# A nanobody against the transcription-repair-coupling factor

At one edge of the target site lies a glycine, just past the end of a strand. With no side chain to shield it, its backbone is open to hydrogen bonding. Nearby are a helix rich in nonpolar residues and a loop carrying aspartates. The target is the transcription-repair-coupling factor from Gammaproteobacteria, possibly a single domain of it, and the binder is a 123-residue nanobody. All structures and binding effects described here come from computation, and none is an experimental measurement.

Target sequence: MYKRIASVADNEELDELKVELIDRFGLLPDAAKHLLAVSQMKLRGRALKVKKVEAHDKGGYIEFYPDADINPAFLVNLLQAQPTKFAMEGPTKFKFMEALTDRRQRLSYLNNMLDEFEANRLPNS

Starting nanobody: QVQLVESGGGLVQAGGSLRLSCAASGATSSLLSMTWFRQAPGKEREFVAAVYLPVGLTTYLPSVKGRFTISRDNAKNTVYLQMSSLKPEDTAVYYCGGHAGSRGLFFAYADYWGQGTQVTVSS

Computed backbone of the complex, before any changes:
């Protein structure tokens, strides 16, 4: 079960797996729910051309592929408005500095950041 | 079209300094960023430093941060790369790139390229 959740390749496979697991087990264990949420976040990231995400207790980064279509004005405004919270490292790493002391907080923070990036995609991506 | 011309390369001893220039001409108002890349023999082209032109935001390759400084002179449409504390591993052809397109990350993508300038750092 958990290995299949972690190995999901696309949104269709994830949706099918969620239906199958609910049909077979009814209520999902908390660990399975968490892994499904992590898998969904990873799939959202791939749609945004995110290559890698790391988060730890003091922050982390989102690394993009070079062809990610995020509005440059949005990124620059974010970096300039909150220079103690955000920075660029090299051409593709978007760093964030935030106290993220537990796993649930890290996941919530990352999903909120993905919401912002999704809302600020270039229209011809 | 935008033309980019690099200059300022040369031979320098380890620990020394050089300043590279990239002069842009043509439709330069379309540029969002100017970026320095480098390529050593047998290696892939590597990002070095970039500036987002509307506001002057900069970013660097971690291994050069603190040693290299990118700057610009908007009046001359010129971007500079001040290199200090040079190491033999900095030896490469340095290319200037310009990004004006509507796609890709503005620091990591270049629509226009210069001819390159050789930097050689001897030990």
């Amino acid at each position: 079960m958990y290995k299949r959740i972690a190995s999901v390749a696309d949104n269709e496979e994830l949706d099918e797996l969620k239906v199958e697991l609910i049909d077979r087990f009814g209520l999902l264990p908390d660990a399975a729910k968490h892994l499904l949420a992590v898998s969904q976040m990873k799939l959202r990231g791939r749609a945004l051309k995110v290559k890698k995400v790391e988060a730890h207790d003091k922050g982390g980064y989102i690394e993009f592929y070079p062809d990610a279509d995020i509005n440059p004005a949005f990124l620059v405004n974010l970096l300039q408005a909150q220079p103690t919270k955000f920075a660029m490292e090299g051409p593709t790493k978007f760093k964030f500095m935030e106290a993220l002391t537990d796993r649930r907080q890290r996941l919530s923070y990352l999903n909120n950041m993905l919401d912002e990036f999704e809302a600020n995609r270039l229209p011809n991506s | 079209q935008v033309q980019l011309v690099e200059s300022g390369g040369g031979l320098v001893q380890a620990g020394g300094s050089l300043r590279l220039s990239c002069a842009a001409s043509g439709a330069t108002s379309s540029l969002l960023s100017m970026t320095w890349f480098r390529q050593a023999p047998g290696k892939e082209r590597e990002f070095v430093a970039a500036v987002y032109l509307p506001v002057g935001l900069t970013t660097y390759l971690p291994s050069v941060k603190g040693r290299f400084t990118i700057s610009r002179d908007n009046a001359k449409n010129t971007v500079y790369l001040q290199m200090s504390s040079l190491k033999p591993e900095d030896t490469a052809v340095y290319y200037c790139g310009g990004h004006a397109g509507s796609r890709g990350l503005f620091f990591a993508y270049a629509d226009y390229w210069g001819q390159g300038t050789q930097v050689t750092v001897s030990s």

Residues are numbered sequentially along each chain, without an antibody numbering scheme. At the start, the binder's CDR2 loop lies against the target's helix at Val76, Leu79 and Gln80. Binder Thr59 and Tyr60 hydrogen-bond to the glycine, target Gly90, while CDR3 reaches between the helix and the neighboring loops. Each variant is compared with its parent, the best design up to that point.

## CDR3 and the surface around target Leu75

Changing the binder's phenylalanine 106 to arginine is predicted to diminish binding greatly. In the parent, the ring rests against target Pro72, Leu75 and Val76, all nonpolar helix residues. The variant cannot be placed reliably on the target, plausibly because this patch offers nothing to compensate a charge. The parent stays.

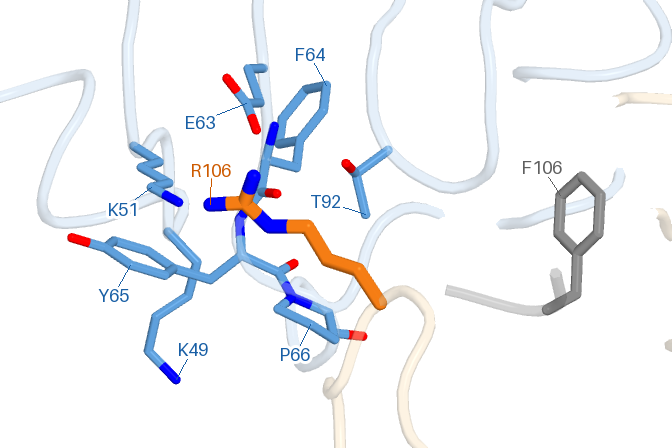
Phenylalanine 106 to arginine, with the variant laid onto the parent's pose near target Glu63, Phe64, Tyr65 and Pro66; in all close-ups the old side chain is gray, the new one orange and the target's residues blue. Here and below, any dashes link polar atoms that lie close in one sampled model; only those that persist from model to model count as bonds in the text.

Next door, the variant taking leucine 105 to asparagine ranks lower and is dropped. Leu105 touches target Phe64, Ala68 and Thr92, and its backbone hydrogen-bonds to Pro66 and Ala68. Asparagine is similar in size but polar, which probably suits these surroundings poorly, although the variant's position is too uncertain to show it.

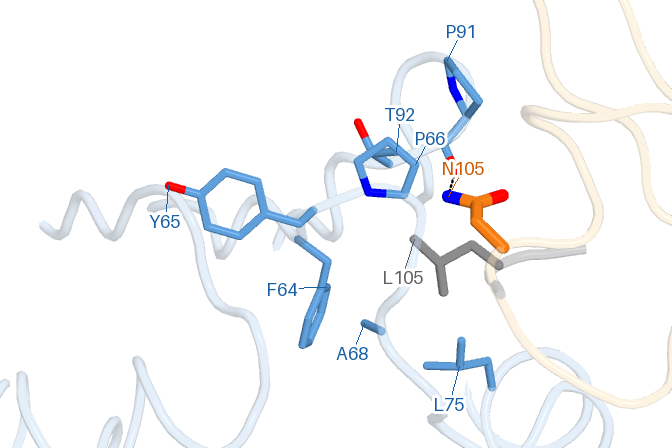
Leucine 105 to asparagine, with target Phe64, Pro66, Ala68 and Thr92.

Substituting glycine 104 to glutamate is predicted to be harmless, though it brings no gain. The glycine's backbone hydrogen bond to target Asp69 goes, as does the bond from binder Leu105 to target Ala68. The glutamate only grazes the target, while binder Arg103 gains a hydrogen bond to the backbone of target Pro123. These changes may offset each other, and Gly104 is kept.

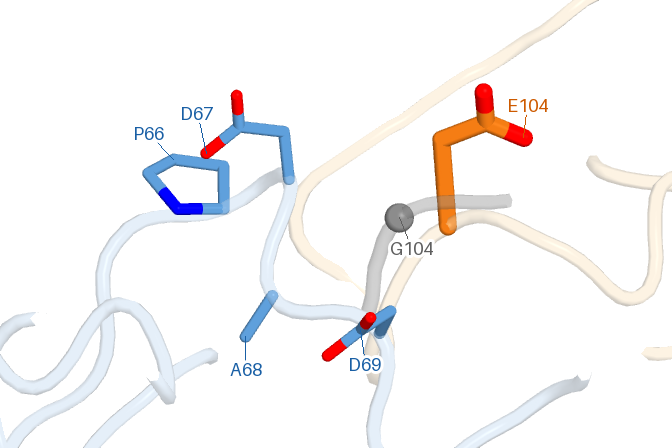
Glycine 104 to glutamate, beside target Pro66, Asp67, Ala68 and Asp69.

With phenylalanine 107 to leucine, predicted binding is weaker. The parent's ring lies against target Pro91, and aromatic faces often pair well with proline. Leucine remains hydrophobic but lacks that flat surface, a possible explanation given that no dependable arrangement emerges for the variant. Phe107 stays.

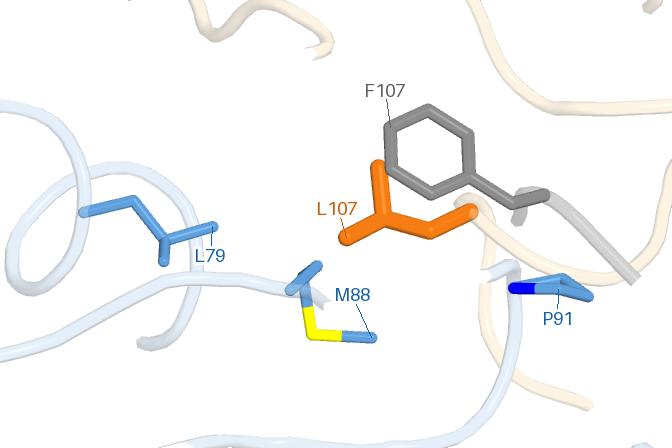
Phenylalanine 107 to leucine, with target Leu79, Met88 and Pro91.

Combining glycine 104 to aspartate with leucine 105 to isoleucine is predicted to impair binding severely. Both parent residues use their backbones to hold the target loop spanning Pro66 to Asp69. Aspartate adds negative charge near an acidic loop, and isoleucine branches close to the backbone. Either could interfere, but the variant has no trustworthy placement and their effects cannot be separated. Neither is retained.

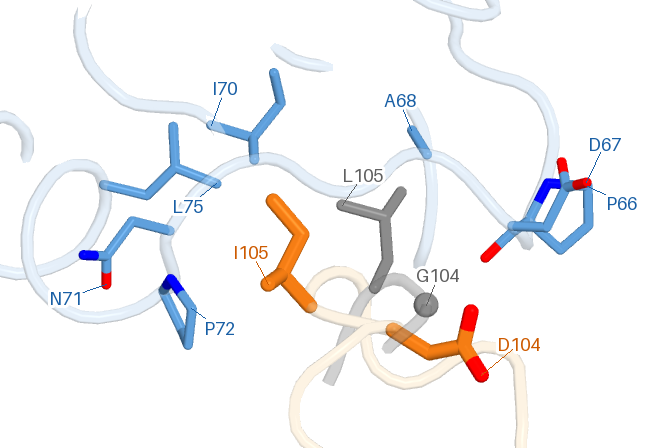
Leucine 105 to isoleucine and glycine 104 to aspartate, near target Pro66, Asp67, Ala68, Pro72 and Leu75.

The substitution of phenylalanine 106 to glycine ranks lower than the parent and is discarded. It removes the side chain that covers target Pro72, Leu75 and Val76, and may also loosen CDR3. How the variant would sit on the target is unresolved.

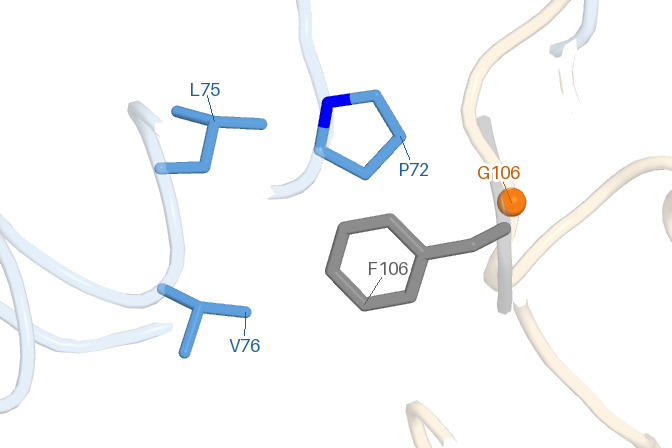
Phenylalanine 106 to glycine, facing target Pro72, Leu75 and Val76.

When threonine 59 to tyrosine accompanies phenylalanine 106 to tyrosine, predicted binding is much weaker. Thr59 fits against target Gly90 and hydrogen-bonds to its backbone, a close approach that a large ring might disrupt. At position 106, tyrosine brings a hydroxyl to the nonpolar helix patch. With no reliable structure, either or both could be responsible, and the parent is unchanged.

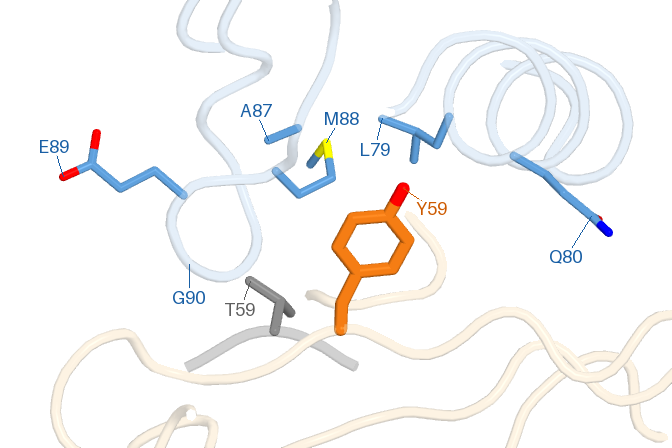
Threonine 59 to tyrosine, with target Ala87, Met88, Glu89 and Gly90.

On its own, phenylalanine 106 to serine is predicted to be very harmful and is set aside. A small polar side chain cannot replace the ring's cover of the target helix, and again the binding arrangement is uncertain. Together with the arginine and glycine variants, this suggests that the position needs nonpolar bulk.

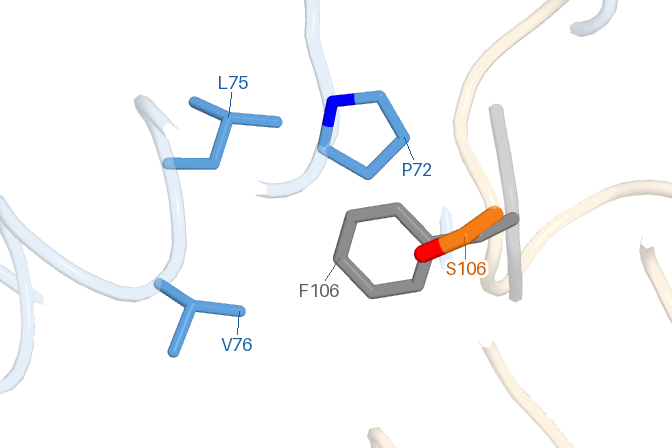
Phenylalanine 106 to serine, facing target Pro72, Leu75 and Val76.

## The loop around target Asp67

Changing tyrosine 109 to arginine is predicted to boost binding, and this variant becomes the parent. Tyr109 has no consistent contact with the target, and the arginine only brushes Pro66 and Asp67. Elsewhere, binder Arg103 gains a salt bridge with target Asp69 and contact with Leu122. Positive charge may suit this acidic loop, or the substitution may shift CDR3, but the new residue's own contacts explain little.

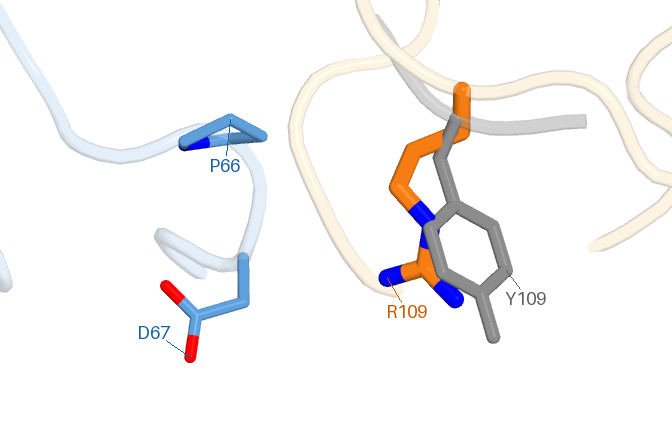
Tyrosine 109 to arginine, beside target Pro66 and Asp67.

## CDR2 and CDR3 along the target helix

The variant pairing valine 55 to threonine with leucine 105 to phenylalanine ranks higher, and both substitutions are carried forward. Val55 simply touches target Gln80, whereas threonine, similar in shape but bearing a hydroxyl, hydrogen-bonds to it and also meets Val76.

Phe105 preserves leucine's backbone bonds and its contacts with target Phe64 and Thr92, and extends to Pro66, Leu75, Met88 and Pro91. The ring appears to fill this hydrophobic pocket more completely. Binder Leu57 also gains contact with target Gln80, while binder Arg103 leaves target Leu122. Both substitutions make chemical sense, but neither can be credited alone.

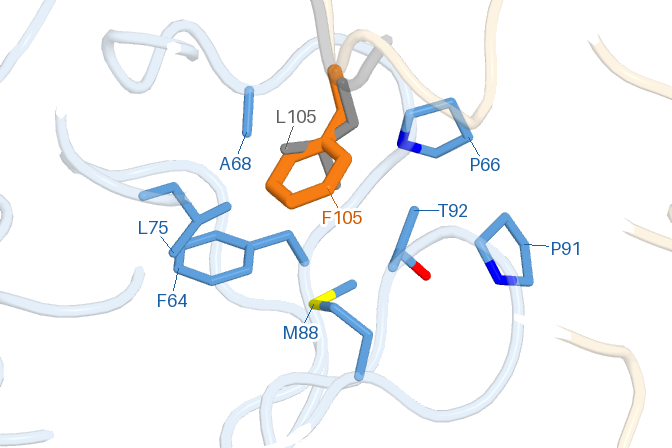
Leucine 105 to phenylalanine, among target Phe64, Pro66, Leu75, Met88, Pro91 and Thr92.

Substituting tyrosine 52 to valine is predicted to impair binding. The tyrosine spans target Pro72 and Val76, but valine reaches only Val76. Binder Thr55 also loses its hydrogen bond to target Gln80, and binder Leu57 loses contact with the same residue. The ring may therefore both cover the helix and support the rest of CDR2, and it is kept.

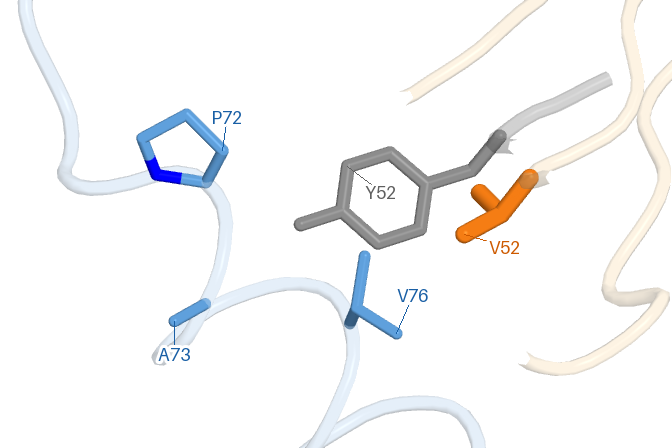
Tyrosine 52 to valine, with target Pro72, Ala73 and Val76.

Taking phenylalanine 106 to methionine leaves predicted binding essentially unchanged. Methionine still lies against target Pro72 and Val76, though it no longer reaches Leu75. In this parent, at least, a sizable nonpolar side chain seems sufficient without being aromatic. With nothing gained, Phe106 remains.

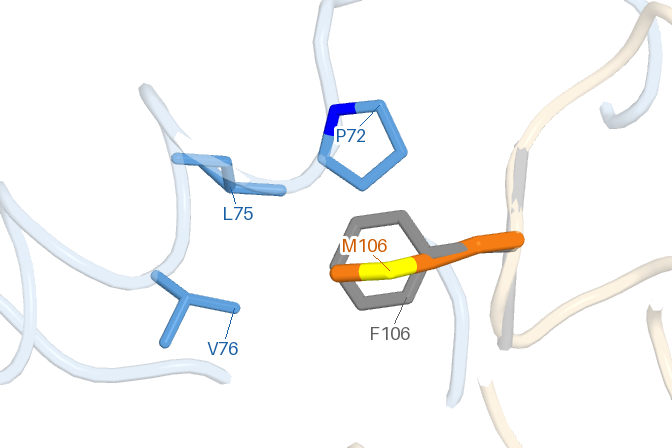
Phenylalanine 106 to methionine, facing target Pro72, Leu75 and Val76.

The change of phenylalanine 105 to serine ranks far lower and is not kept. Serine retains the backbone bonds to target Pro66 and Ala68 and still touches Pro66, but gives up Phe64, Leu75, Met88, Pro91 and Thr92. Binder Thr55 also fits less closely against target Gln80. Backbone bonds apparently cannot make up for an emptied pocket, which agrees with the earlier asparagine result.

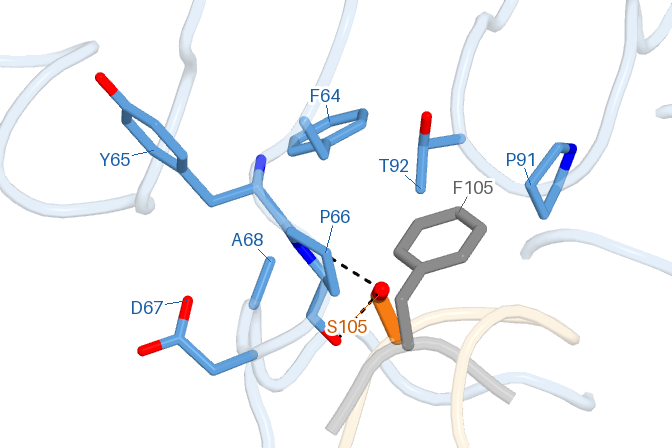
Phenylalanine 105 to serine, with target Phe64, Pro66, Ala68, Pro91 and Thr92.

Together, leucine 57 to valine and glycine 104 to tyrosine are predicted to diminish binding sharply. The shorter valine keeps target Val76 and Gln80 but loses Leu79. Tyr104 leans on target Asp67, and the glycine's backbone bond to Asp69 is gone. Hydrogen bonds from binder Thr55 to target Gln80 and from binder Phe105 to target Ala68 also disappear. Both binder loops are disturbed, so the cause cannot be narrowed to one substitution, and the parent stands.

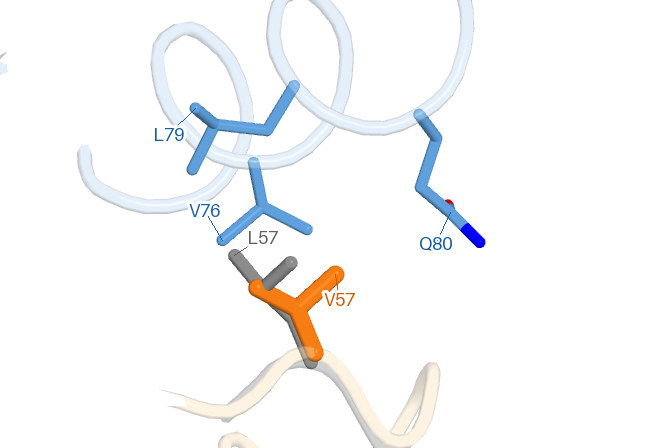
Leucine 57 to valine, with target Val76, Leu79 and Gln80.

## The strand leading to target Gly90

A change of leucine 57 to tyrosine is predicted to improve binding, giving a new parent. Tyrosine maintains leucine's contacts with target Val76, Leu79 and Gln80, then reaches across to Met88, touching it and hydrogen-bonding to its backbone. Binder Thr55 loses some packing against the helix but keeps its hydrogen bond. The likely advantage is a side chain that covers the nonpolar helix while offering a hydroxyl to the adjacent strand.

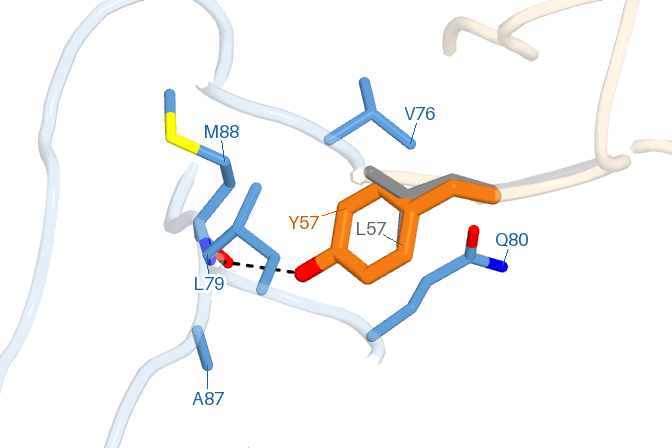
Leucine 57 to tyrosine, with target Val76, Leu79, Gln80 and Met88.

Predicted binding is far weaker with threonine 59 to glutamate plus arginine 109 to glutamate. Glu59 touches target Met88 but loses threonine's hydrogen bond to Gly90. Binder Tyr60 loses its own backbone bond to Gly90, and binder Tyr57 lets go of Met88. Glu109 touches target Pro66, as the parent's arginine does, but reverses the charge near Asp67. Lost hydrogen bonds and charge repulsion could both contribute, and neither substitution is adopted.

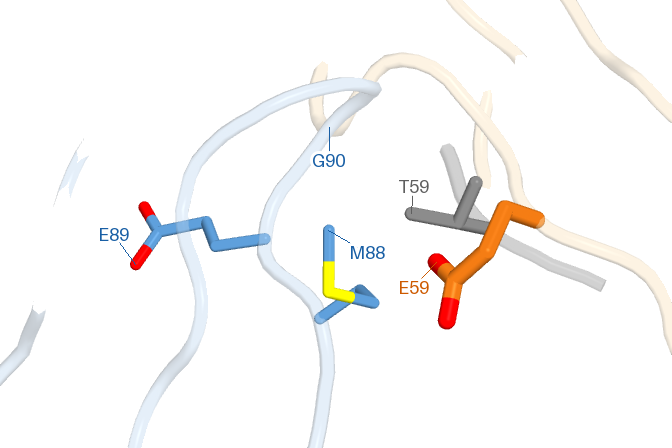
Threonine 59 to glutamate, beside target Met88, Glu89 and Gly90.

## The rim at target Asp69 and Pro123

Changing arginine 103 to serine makes no clear difference to predicted binding, so Arg103 stays. The arginine forms a salt bridge with target Asp69 and a hydrogen bond to the backbone of Pro123, whereas serine only skims Asp69 and Ser125. Such peripheral bonds may add little because water competes for them. This also casts doubt on the salt bridge as the reason that tyrosine 109 to arginine ranks higher.

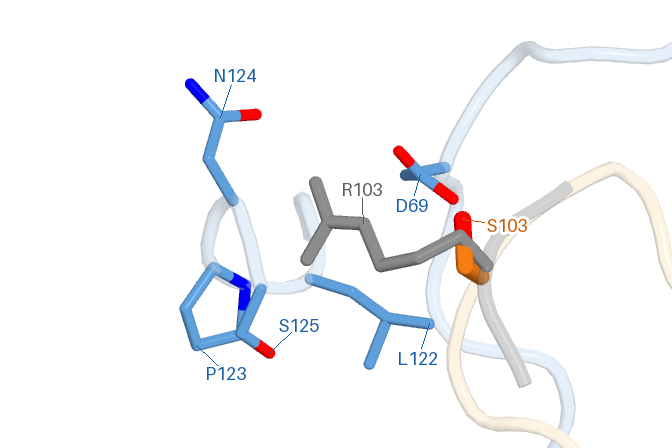
Arginine 103 to serine, near target Asp69, Leu122, Pro123 and Ser125.

## The assembled interface

The best design carries valine 55 to threonine, leucine 57 to tyrosine, leucine 105 to phenylalanine and tyrosine 109 to arginine. It ranks far higher than the starting nanobody, and its interface is modelled with confidence.

Final nanobody: QVQLVESGGGLVQAGGSLRLSCAASGATSSLLSMTWFRQAPGKEREFVAAVYLPTGYTTYLPSVKGRFTISRDNAKNTVYLQMSSLKPEDTAVYYCGGHAGSRGFFFARADYWGQGTQVTVSS

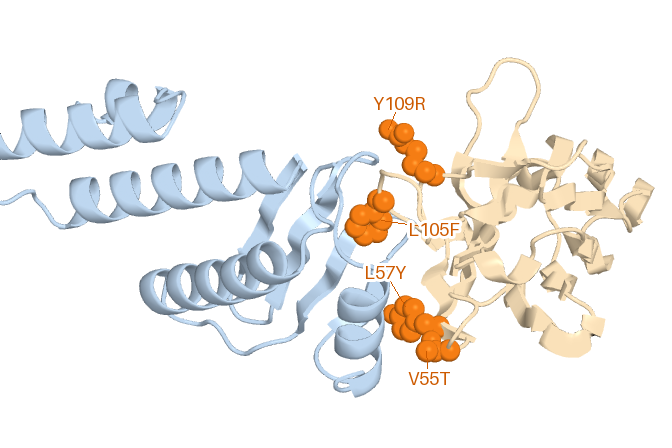
The whole final complex, with the target pale blue, the binder pale orange and the side chains that differ from the start as orange spheres.

The predictions favor a hydrophobic center built from the binder's CDR3. Position 105 needs nonpolar bulk in the pocket lined by target Phe64, Leu75 and Met88, with phenylalanine in the best design. Position 106 takes phenylalanine or methionine against the helix, and position 107 prefers phenylalanine to leucine beside target Pro91.

Around that center, the predictions favor tyrosine at binder position 52 over the helix and at 57 between helix and strand. The best design also keeps Thr55 bonded to target Gln80, and Thr59 and Tyr60 bonded to target Gly90, though none of these is tested alone. Arginine is preferred to tyrosine at 109, while 103 accepts serine and 104 accepts glutamate.

The clearest things to avoid are small or polar side chains at 105 and 106 and a shift to valine at 52. Tyrosine or glutamate at 59 also deserves caution, although each appears only alongside another substitution.